Designing a minibinder against an OsmC family protein

Target, an OsmC family protein from a Gammaproteobacteria bacterium: MNGKVELLEGVNFRLTSGSGHVTTSDGPAEEGGKNAGMRPMEMLLLGMGGCTAFDVAQILRKRRREPELLEIELQAERAQEVPKVFTQIHLHYRVRGQGITEAEVKRAITLSLEKYCSATRMLAETAEISFDFQVL

Starting binder, 92 residues: QKHYDLRELLREAKKALKAAAREFFPDKFPKSDSVLLRFLQVYFSKTANGYAFDFYVKSSGGKRWELAEAFFSVDDEKFYVYFLDEDDFEHV

Predicted complex (target, then binder):
């Protein structure tokens, strides 16, 4: 896995993944940014969300349950002192699909967060991870 | 609060796993083959509220053992089978 980070101006950066995708990061106006991209720590949080969403979708599909809707809302707390690492992360999953039950979703989530989600296993070193879910 | 006989649940877990393998992956587990199981462990998952019976599974005509779980949900009092082979979790 590789990537490139390039200064554009101020604290705005262009990020290029080894898979050939481009986005930007930035800071708030109060800290010399232009608010023209995600904060770096937002990208870490969303990376975890994408990682566990991938797991849950794949786990459900392998038992022949197609998720018609799969959403995750994330909320995180950070340490008050530098370095302001994540100290708590909560994930709220929403899942809809024919034949999908609460028991199926609950186990898929716990398999992801406790075993398969690499990003969660990394972030859990400094943050308490919690979740809830809703089957629509 | 119900008490579960784990030996009886293990027998039902094996039955559920074999049935799910044929149902979900009929090309990989054809009726002409046996479904082979190698028991790994059982544990109670507090977060999922159930018993996880973990196995390696293989079709007798196949080449690779795969990880699978027969999960007994206490809430539903039924098994759900999950196929968890690492090849299915592509993390780029």
């Amino acid at each position: 896995m590789n990537g490139k980070v390039e200064l554009l101006e101020g604290v705005n950066f262009r990020l290029t993944s080894g898979s050939g995708h481009v986005t930007t990061s930035d800071g708030p106006a109060e800290e010399g940014g232009k608010n023209a991209g995600m904060r770096p720590m937002e990208m870490l949080l969303l990376g975890m969300g994408g990682c566990t969403a991938f797991d849950v979708a794949q786990i459900l599909r392998k038992r022949r349950r197609e998720p018609e809707l799969l959403e995750i809302e994330l909320q995180a707390e950070r340490a008050q002192e530098v370095p302001k690492v994540f100290t708590q992360i909560h994930l709220h999953y929403r899942v809809r699909g024919q034949g999908i039950t609460e028991a199926e979703v609950k186990r898929a989530i716990t398999l992801s967060l406790e075993k398969y989600c690499s990003a969660t296993r990394m972030l859990a070193e400094t943050a308490e991870i919690s979740f809830d879910f809703q089957v629509l | 609060q119900k008490h579960y006989d784990l030996r009886e649940l293990l027998r039902e877990a094996k039955k559920a796993l074999k049935a799910a393998a044929r149902e979900f992956f009929p090309d990989k587990f054809p009726k002409s083959d046996s479904v082979l199981l190698r028991f790994l462990q059982v544990y109670f998952s507090k977060t999922a509220n159930g018993y996880a019976f973990d196995f390696y599974v293989k079709s007798s005509g196949g080449k690779r053992w795969e990880l699978a779980e027969a999960f007994f949900s206490v809430d539903d009092e039924k098994f759900y089978v999950y196929f968890l082979d690492e090849d299915d979790f592509e993390h780029v």

The site is mostly helical. On the target, Ile59, Leu111 and Tyr116 offer hydrophobic surface among the basic Lys62, Arg63, Arg64, Lys106 and Arg107 and the acidic Asp55, Glu104 and Glu114. The starting binder meets it with a sheet, several loops and the end of a helix. All structures and outcomes here are computed, and real binding may differ. Each round makes several swaps in the running best, and they carry forward only if predicted binding improves.

1. Glycine goes in place of Ala48 and asparagine in place of Asp76, and computed binding goes down. The binder's loop alanine rests against the target's Lys106, Arg107 and Thr110, whereas glycine only grazes Lys106 and Thr110. Binder position 76 has little contact either way, so the missing methyl group or a looser loop is the likelier cause.

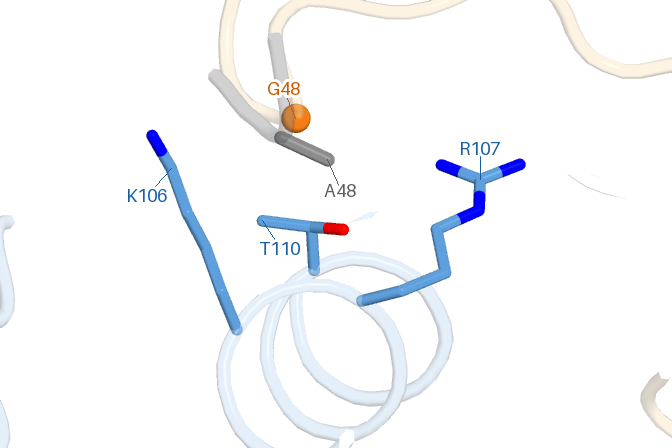
Glycine in place of Ala48 beside the target's Lys106, Arg107 and Thr110, with the old residue gray, the new one orange and the target blue. Each close-up shows one of several predicted models, with close polar atoms joined by dashes; a bond that most other predictions lack is treated as absent in the text.

2. Proline in place of Asp75, arginine in place of Phe83, and isoleucine in place of both Leu84 and Glu90 are predicted to diminish binding greatly. No reliable bound arrangement emerges. Proline cannot keep the aspartate's salt bridge to target Lys106, and arginine puts a positive charge where phenylalanine lay against target Lys62. Either could contribute.

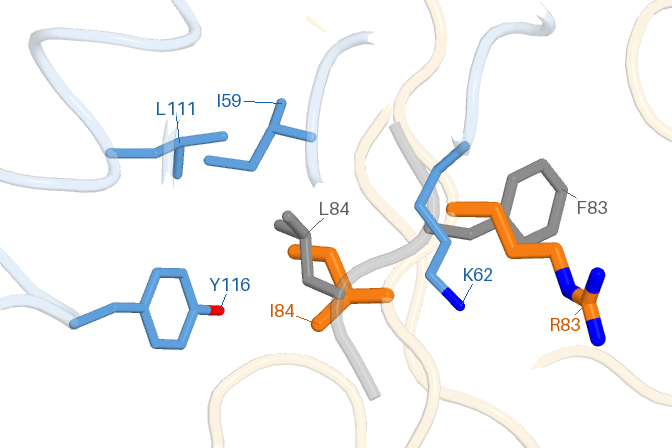
Isoleucine in place of Leu84 and arginine in place of Phe83, with the target's Ile59, Lys62, Leu111 and Tyr116.

3. With tyrosine in place of Phe24, Ala48 and Phe89, and alanine in place of Glu90, predicted affinity is much lower. The binder's placement becomes uncertain. A large ring at position 48 may crowd the target helix, and a hydroxyl at 89 may fit poorly beside target Asp55, Ile59 and Tyr116.

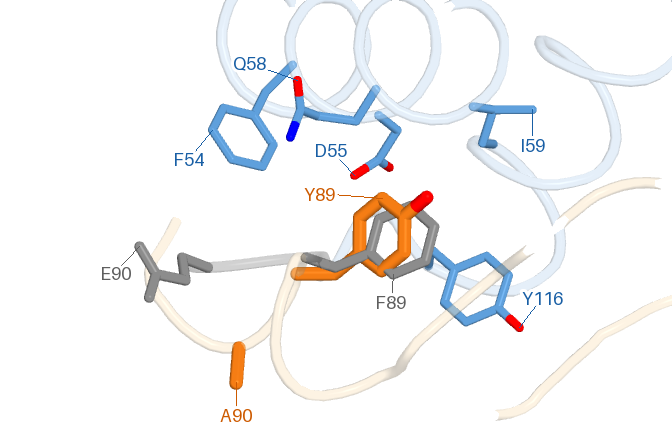
Tyrosine in place of Phe89 and alanine in place of Glu90, with the target's Phe54, Asp55, Ile59 and Tyr116.

4. The design with glutamate in place of Tyr43 and lysine in place of Tyr80 is expected to be a weaker binder. Position 43, on the first strand, loses its hydrogen bond to target Arg107. The new lysine, on the fourth strand, forms a salt bridge with target Glu104 but also sits near target Arg63 and Arg65, where repulsion may offset the gain.

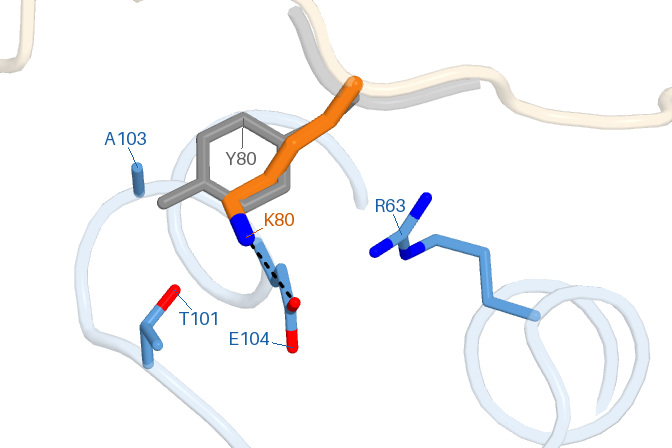
Lysine in place of Tyr80, near the target's Arg63, Ala103 and Glu104.

5. Tryptophan in place of Phe24 and phenylalanine in place of Tyr82 are predicted to boost binding. The tryptophan, on the binder's helix, keeps the contacts with target Arg63 and Arg64 while offering a broader ring. Position 82, on the fourth strand, gives up a hydrogen bond to the backbone of target Glu104 but stays nestled among target Ile59, Arg63, Arg107 and Leu111, surroundings that may prefer a ring without a hydroxyl. Either swap could be responsible, and both enter the running best.

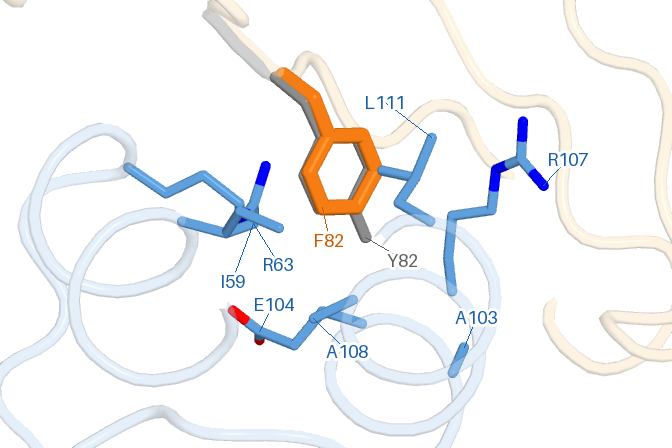
Phenylalanine in place of Tyr82, among the target's Ile59, Arg63, Glu104, Arg107 and Leu111.

6. With tyrosine in place of Ala48 and tryptophan in place of Phe82, computed binding goes down sharply. The prediction settles on no clear complex. Both original side chains already lie against target Arg107 and its neighbors, so the larger rings may lack room.

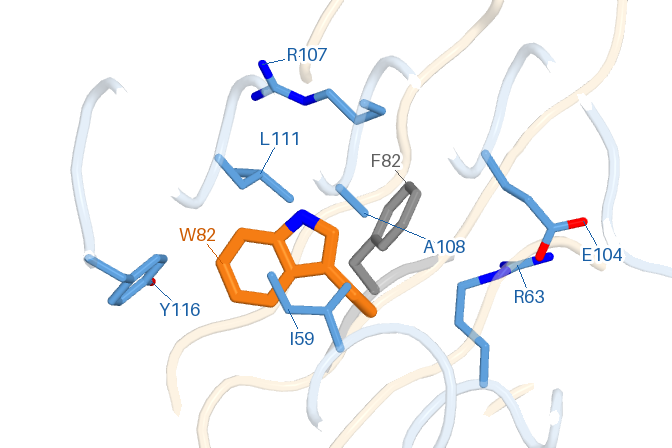
Tryptophan in place of Phe82, overlaid on the earlier design's pose, with the target's Ile59, Arg63, Arg107 and Leu111.

7. Glutamine goes in place of Phe71 and leucine in place of Tyr80, and predicted affinity is far lower. The new contacts cannot be read reliably. The swaps remove one ring from target Arg107 and another from target Arg63, Ala103 and Glu104, along with a hydrogen bond to target Thr101. Aromatic faces pair well with arginine's flat, charged end, which may explain the loss.

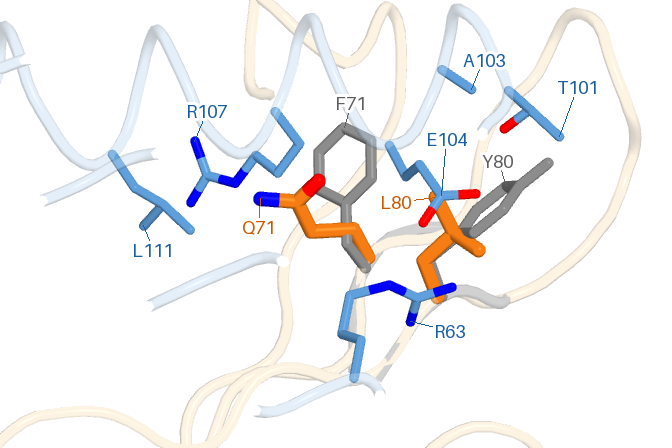
Leucine in place of Tyr80 and glutamine in place of Phe71, overlaid on the earlier pose, with the target's Arg63, Glu104 and Arg107.

8. Valine in place of Phe25 and methionine in place of Phe71 are predicted to diminish binding substantially. The binder's Phe25 lies against target Lys62 and Arg64, while the short valine only brushes Arg64. Methionine still reaches target Arg107, but nearby binder loops lose polar links to target Lys106 and Glu114. Losing either ring could unsettle the fit.

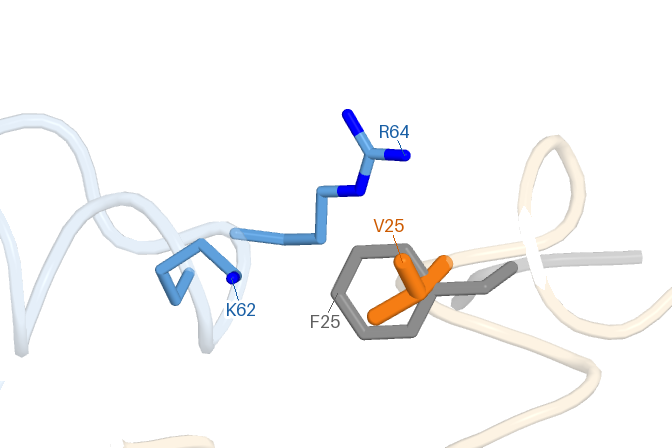
Valine in place of Phe25, beside the target's Lys62 and Arg64.

9. With leucine in place of Phe83 and isoleucine in place of Phe89, the design is expected to be a much weaker binder. Position 83 makes only slight contact with target Lys62 before and after. The loop phenylalanine at 89 spans target Asp55, Ile59 and Tyr116, whereas isoleucine reaches only Tyr116, making this swap the more likely cause.

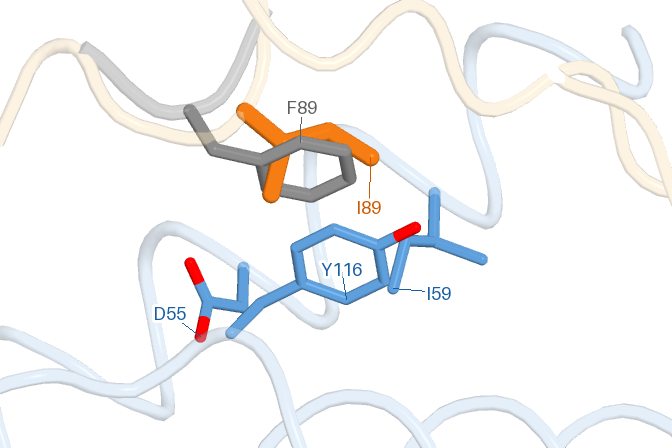
Isoleucine in place of Phe89, with the target's Asp55, Ile59 and Tyr116.

10. This round puts tyrosine in place of Phe71 and lysine in place of Phe82, and computed binding goes down steeply. There is no dependable model of the complex. Lysine would bring a positive charge between target Arg63 and Arg107 and against hydrophobic Ile59 and Leu111, a plausible penalty, though the added hydroxyl at binder position 71 may also matter.

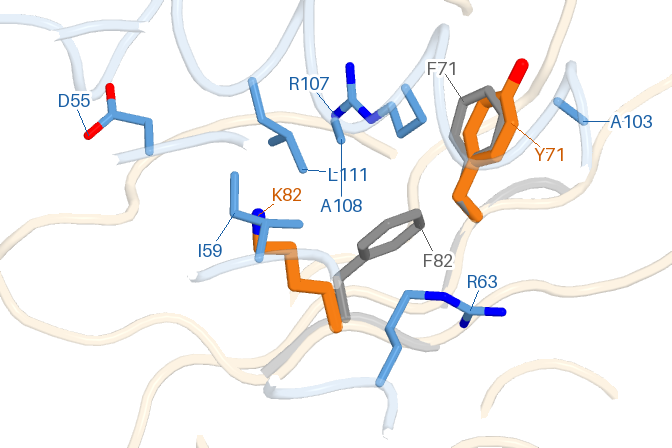
Lysine in place of Phe82 and tyrosine in place of Phe71, overlaid on the earlier pose, with the target's Ile59, Arg63, Arg107 and Leu111.

11. With threonine in place of Ala48 and aspartate in place of Phe83, predicted affinity is much lower. The local contacts do not explain this: threonine stays against the target helix, and aspartate gains a salt bridge to target Lys62. Elsewhere, the binder's Phe25, Thr47 and Asp75 lose interactions with target Arg64, Glu114 and Lys106, respectively, suggesting an unfavorable shift in the overall fit.

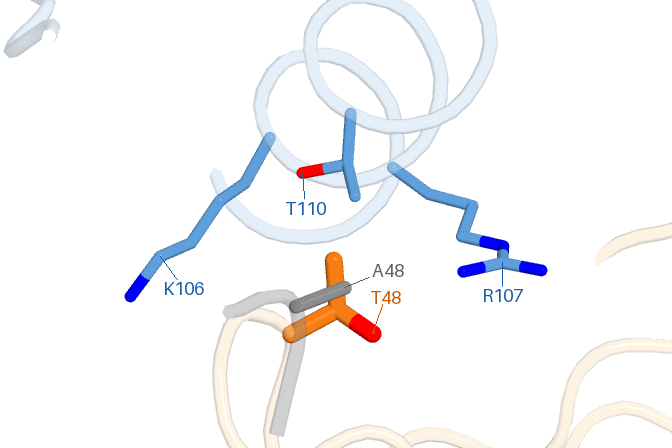
Threonine in place of Ala48, beside the target's Lys106, Arg107 and Thr110.

12. Aspartate in place of Phe25, lysine in place of Glu69, glutamate in place of Asp76 and tryptophan in place of Phe89 are predicted to diminish binding severely. The binder cannot be placed with confidence. Reversing the charge at 69 could turn a salt bridge with target Arg107 into repulsion, but two contacting rings change at the same time.

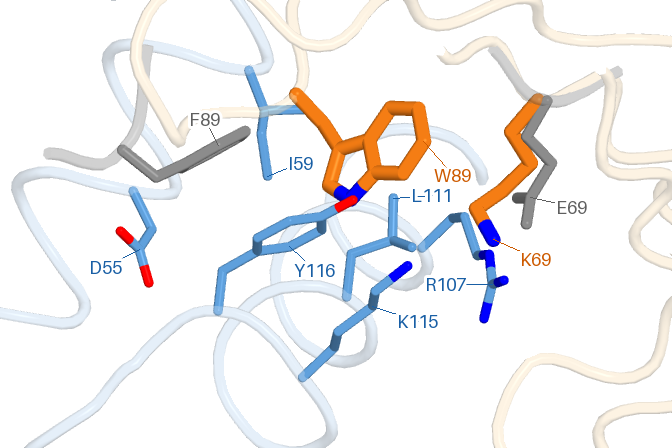
Tryptophan in place of Phe89 and lysine in place of Glu69, overlaid on the earlier pose, with the target's Asp55, Ile59, Arg107 and Tyr116.

13. With tyrosine in place of Phe25, lysine in place of Arg38, asparagine in place of Ser45 and glycine in place of Asn49, computed binding goes up. Tyrosine keeps the ring against target Lys62 and Arg64 and adds a hydrogen bond to the Lys62 backbone. Asparagine hydrogen-bonds to target Glu114, where serine only skimmed target Arg107. The binder's Thr47 trades its own bond with that glutamate for contact with target Thr110 and Phe131. The new residues at 38 and 49 make no lasting contact, so 25 and 45 are the likelier contributors. All four swaps carry forward, despite a lost salt bridge between binder Asp75 and target Lys106.

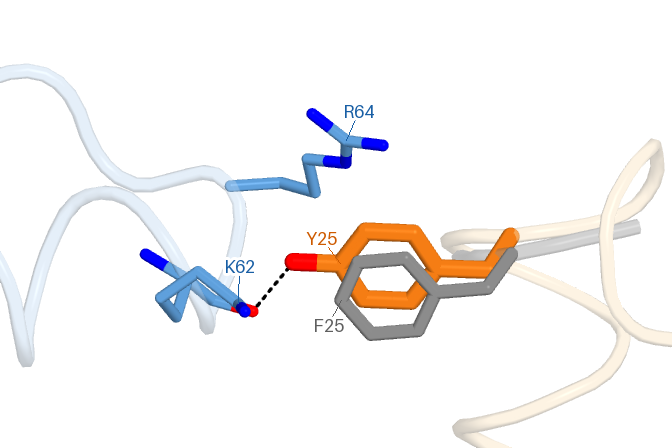
Tyrosine in place of Phe25, beside the target's Lys62 and Arg64.

14. The design with serine in place of Asp5, tyrosine in place of Trp24, aspartate in place of Asn45 and phenylalanine in place of Leu84 is expected to be a weaker binder. Positions 24 and 84 keep their partners, and 5 has none. The new aspartate gains a salt bridge to target Arg107 and a hydrogen bond to target Thr110, but sits close to negatively charged target Glu114. That repulsion, or the smaller ring at 24, may outweigh the gains.

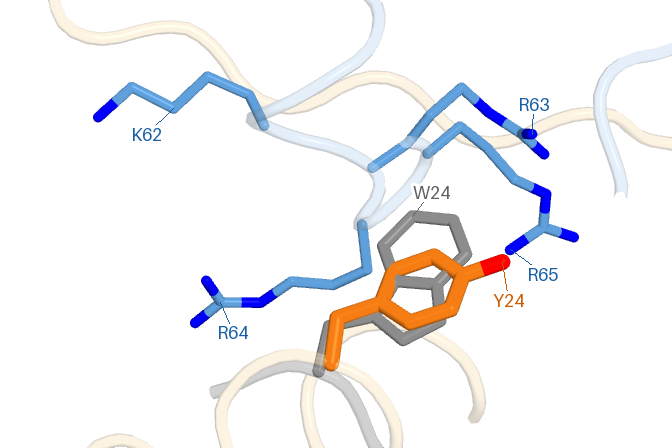
Tyrosine in place of Trp24, with the target's Lys62, Arg63, Arg64 and Arg65.

15. Methionine goes in place of Tyr43 and tryptophan in place of Asn45, and predicted affinity is lower. These strand positions lose their hydrogen bonds to target Arg107 and Glu114. Tryptophan leans on both residues, and binder Thr47 returns to target Glu114, leaving Thr110 and Phe131. Bulk seems a poor substitute for the polar pairing.

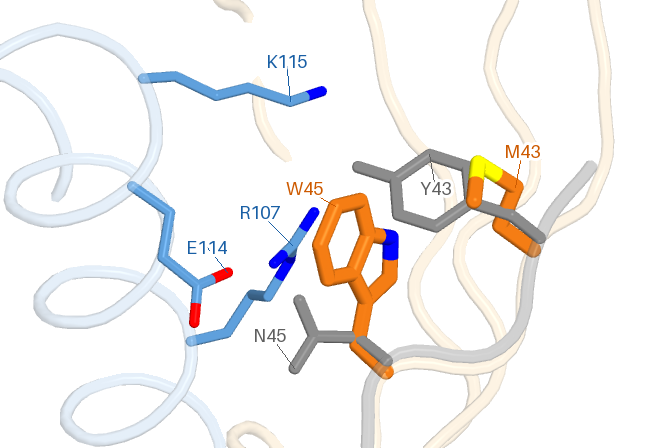
Tryptophan in place of Asn45 and methionine in place of Tyr43, with the target's Arg107, Glu114 and Lys115.

16. Aspartate in place of Glu69 and threonine in place of Asp88 are predicted to diminish binding. The shorter acid still pairs with target Arg107. Position 88 loses its salt bridge to target Lys62, but the binder's Asp85 and Asp87 form new ones to that lysine, so the contacts give no clear explanation.

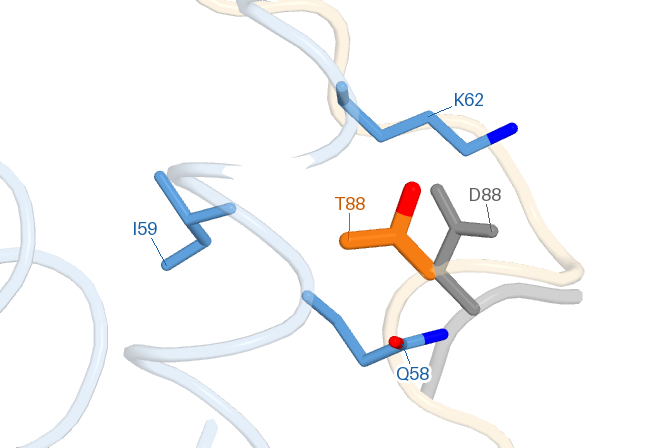
Threonine in place of Asp88, beside the target's Gln58, Ile59 and Lys62.

17. With threonine in place of Val74 and isoleucine in place of Phe79, predicted affinity is higher. Neither position, one in a loop and one on the fourth strand, steadily touches the target. Their neighbors do: binder Asp75 regains its salt bridge to target Lys106, and binder Tyr80 its hydrogen bond to target Thr101. The effect is probably indirect, and both swaps join the running best.

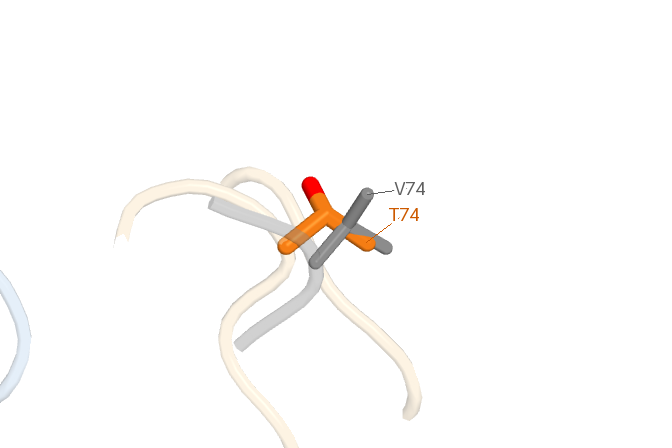
Threonine in place of Val74, with no target residue near enough to draw.

18. Leucine goes in place of Phe71 and arginine in place of Glu86, and computed binding goes down sharply. Leucine still touches target Arg107, and arginine makes fuller contact with target Tyr116. However, binder Ala48 loses contact with target Arg107, and binder Phe89 with target Asp55. The missing ring may be responsible, as may added positive charge near a basic site.

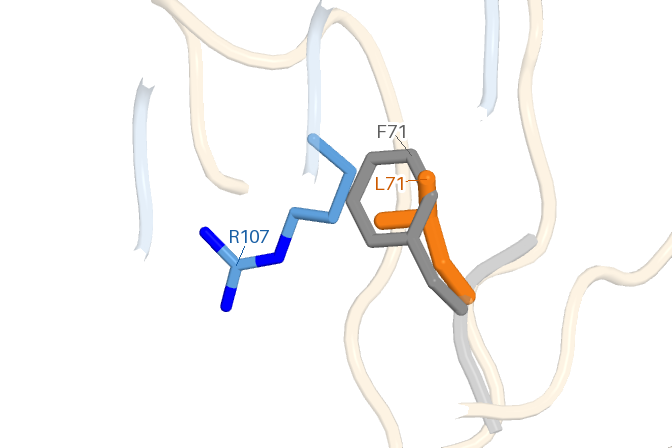
Leucine in place of Phe71, beside the target's Arg107.

The best design overall comes from round 17 and combines the swaps of rounds 5, 13 and 17. It is expected to be a much stronger binder than the start, and its interface is predicted with confidence.

Final binder: QKHYDLRELLREAKKALKAAAREWYPDKFPKSDSVLLKFLQVYFNKTAGGYAFDFYVKSSGGKRWELAEAFFSTDDEKIYVFFLDEDDFEHV

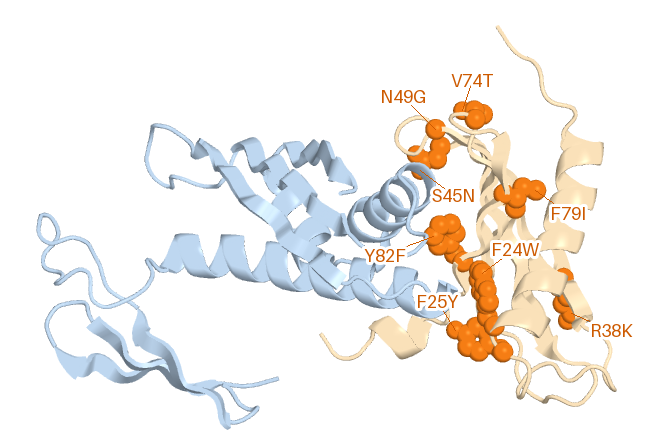
The whole final complex, with the target pale blue, the binder pale orange and the side chains that differ from the start as orange spheres.

The predictions favor a binder that lays aromatic rings on this target's hydrophobic patch and long basic side chains, although no swap is tested alone and each preference is an inference. The binder's Phe82 and Phe89, helped by Leu84, cover target Ile59, Leu111 and Tyr116. Binder Phe71 meets target Arg107, while binder Trp24, Tyr25, Tyr80 and Phe83 line the target stretch from Lys62 to Arg64. Every round that replaces phenylalanine at 71, 83 or 89 gives far lower predicted affinity.

Around these rings, the predictions favor matched polar partners: binder Tyr43 and Glu69 for target Arg107, a neutral asparagine at 45 for target Glu114, and aspartates at 75 and 88 for target Lys106 and Lys62. They also favor alanine at binder position 48, and Thr74 with Ile79 just outside the interface. They disfavor bulk at 48, tryptophan or lysine at 82, small or aliphatic substitutes for the contacting rings, and charges set beside like charges, even where a new salt bridge comes with them.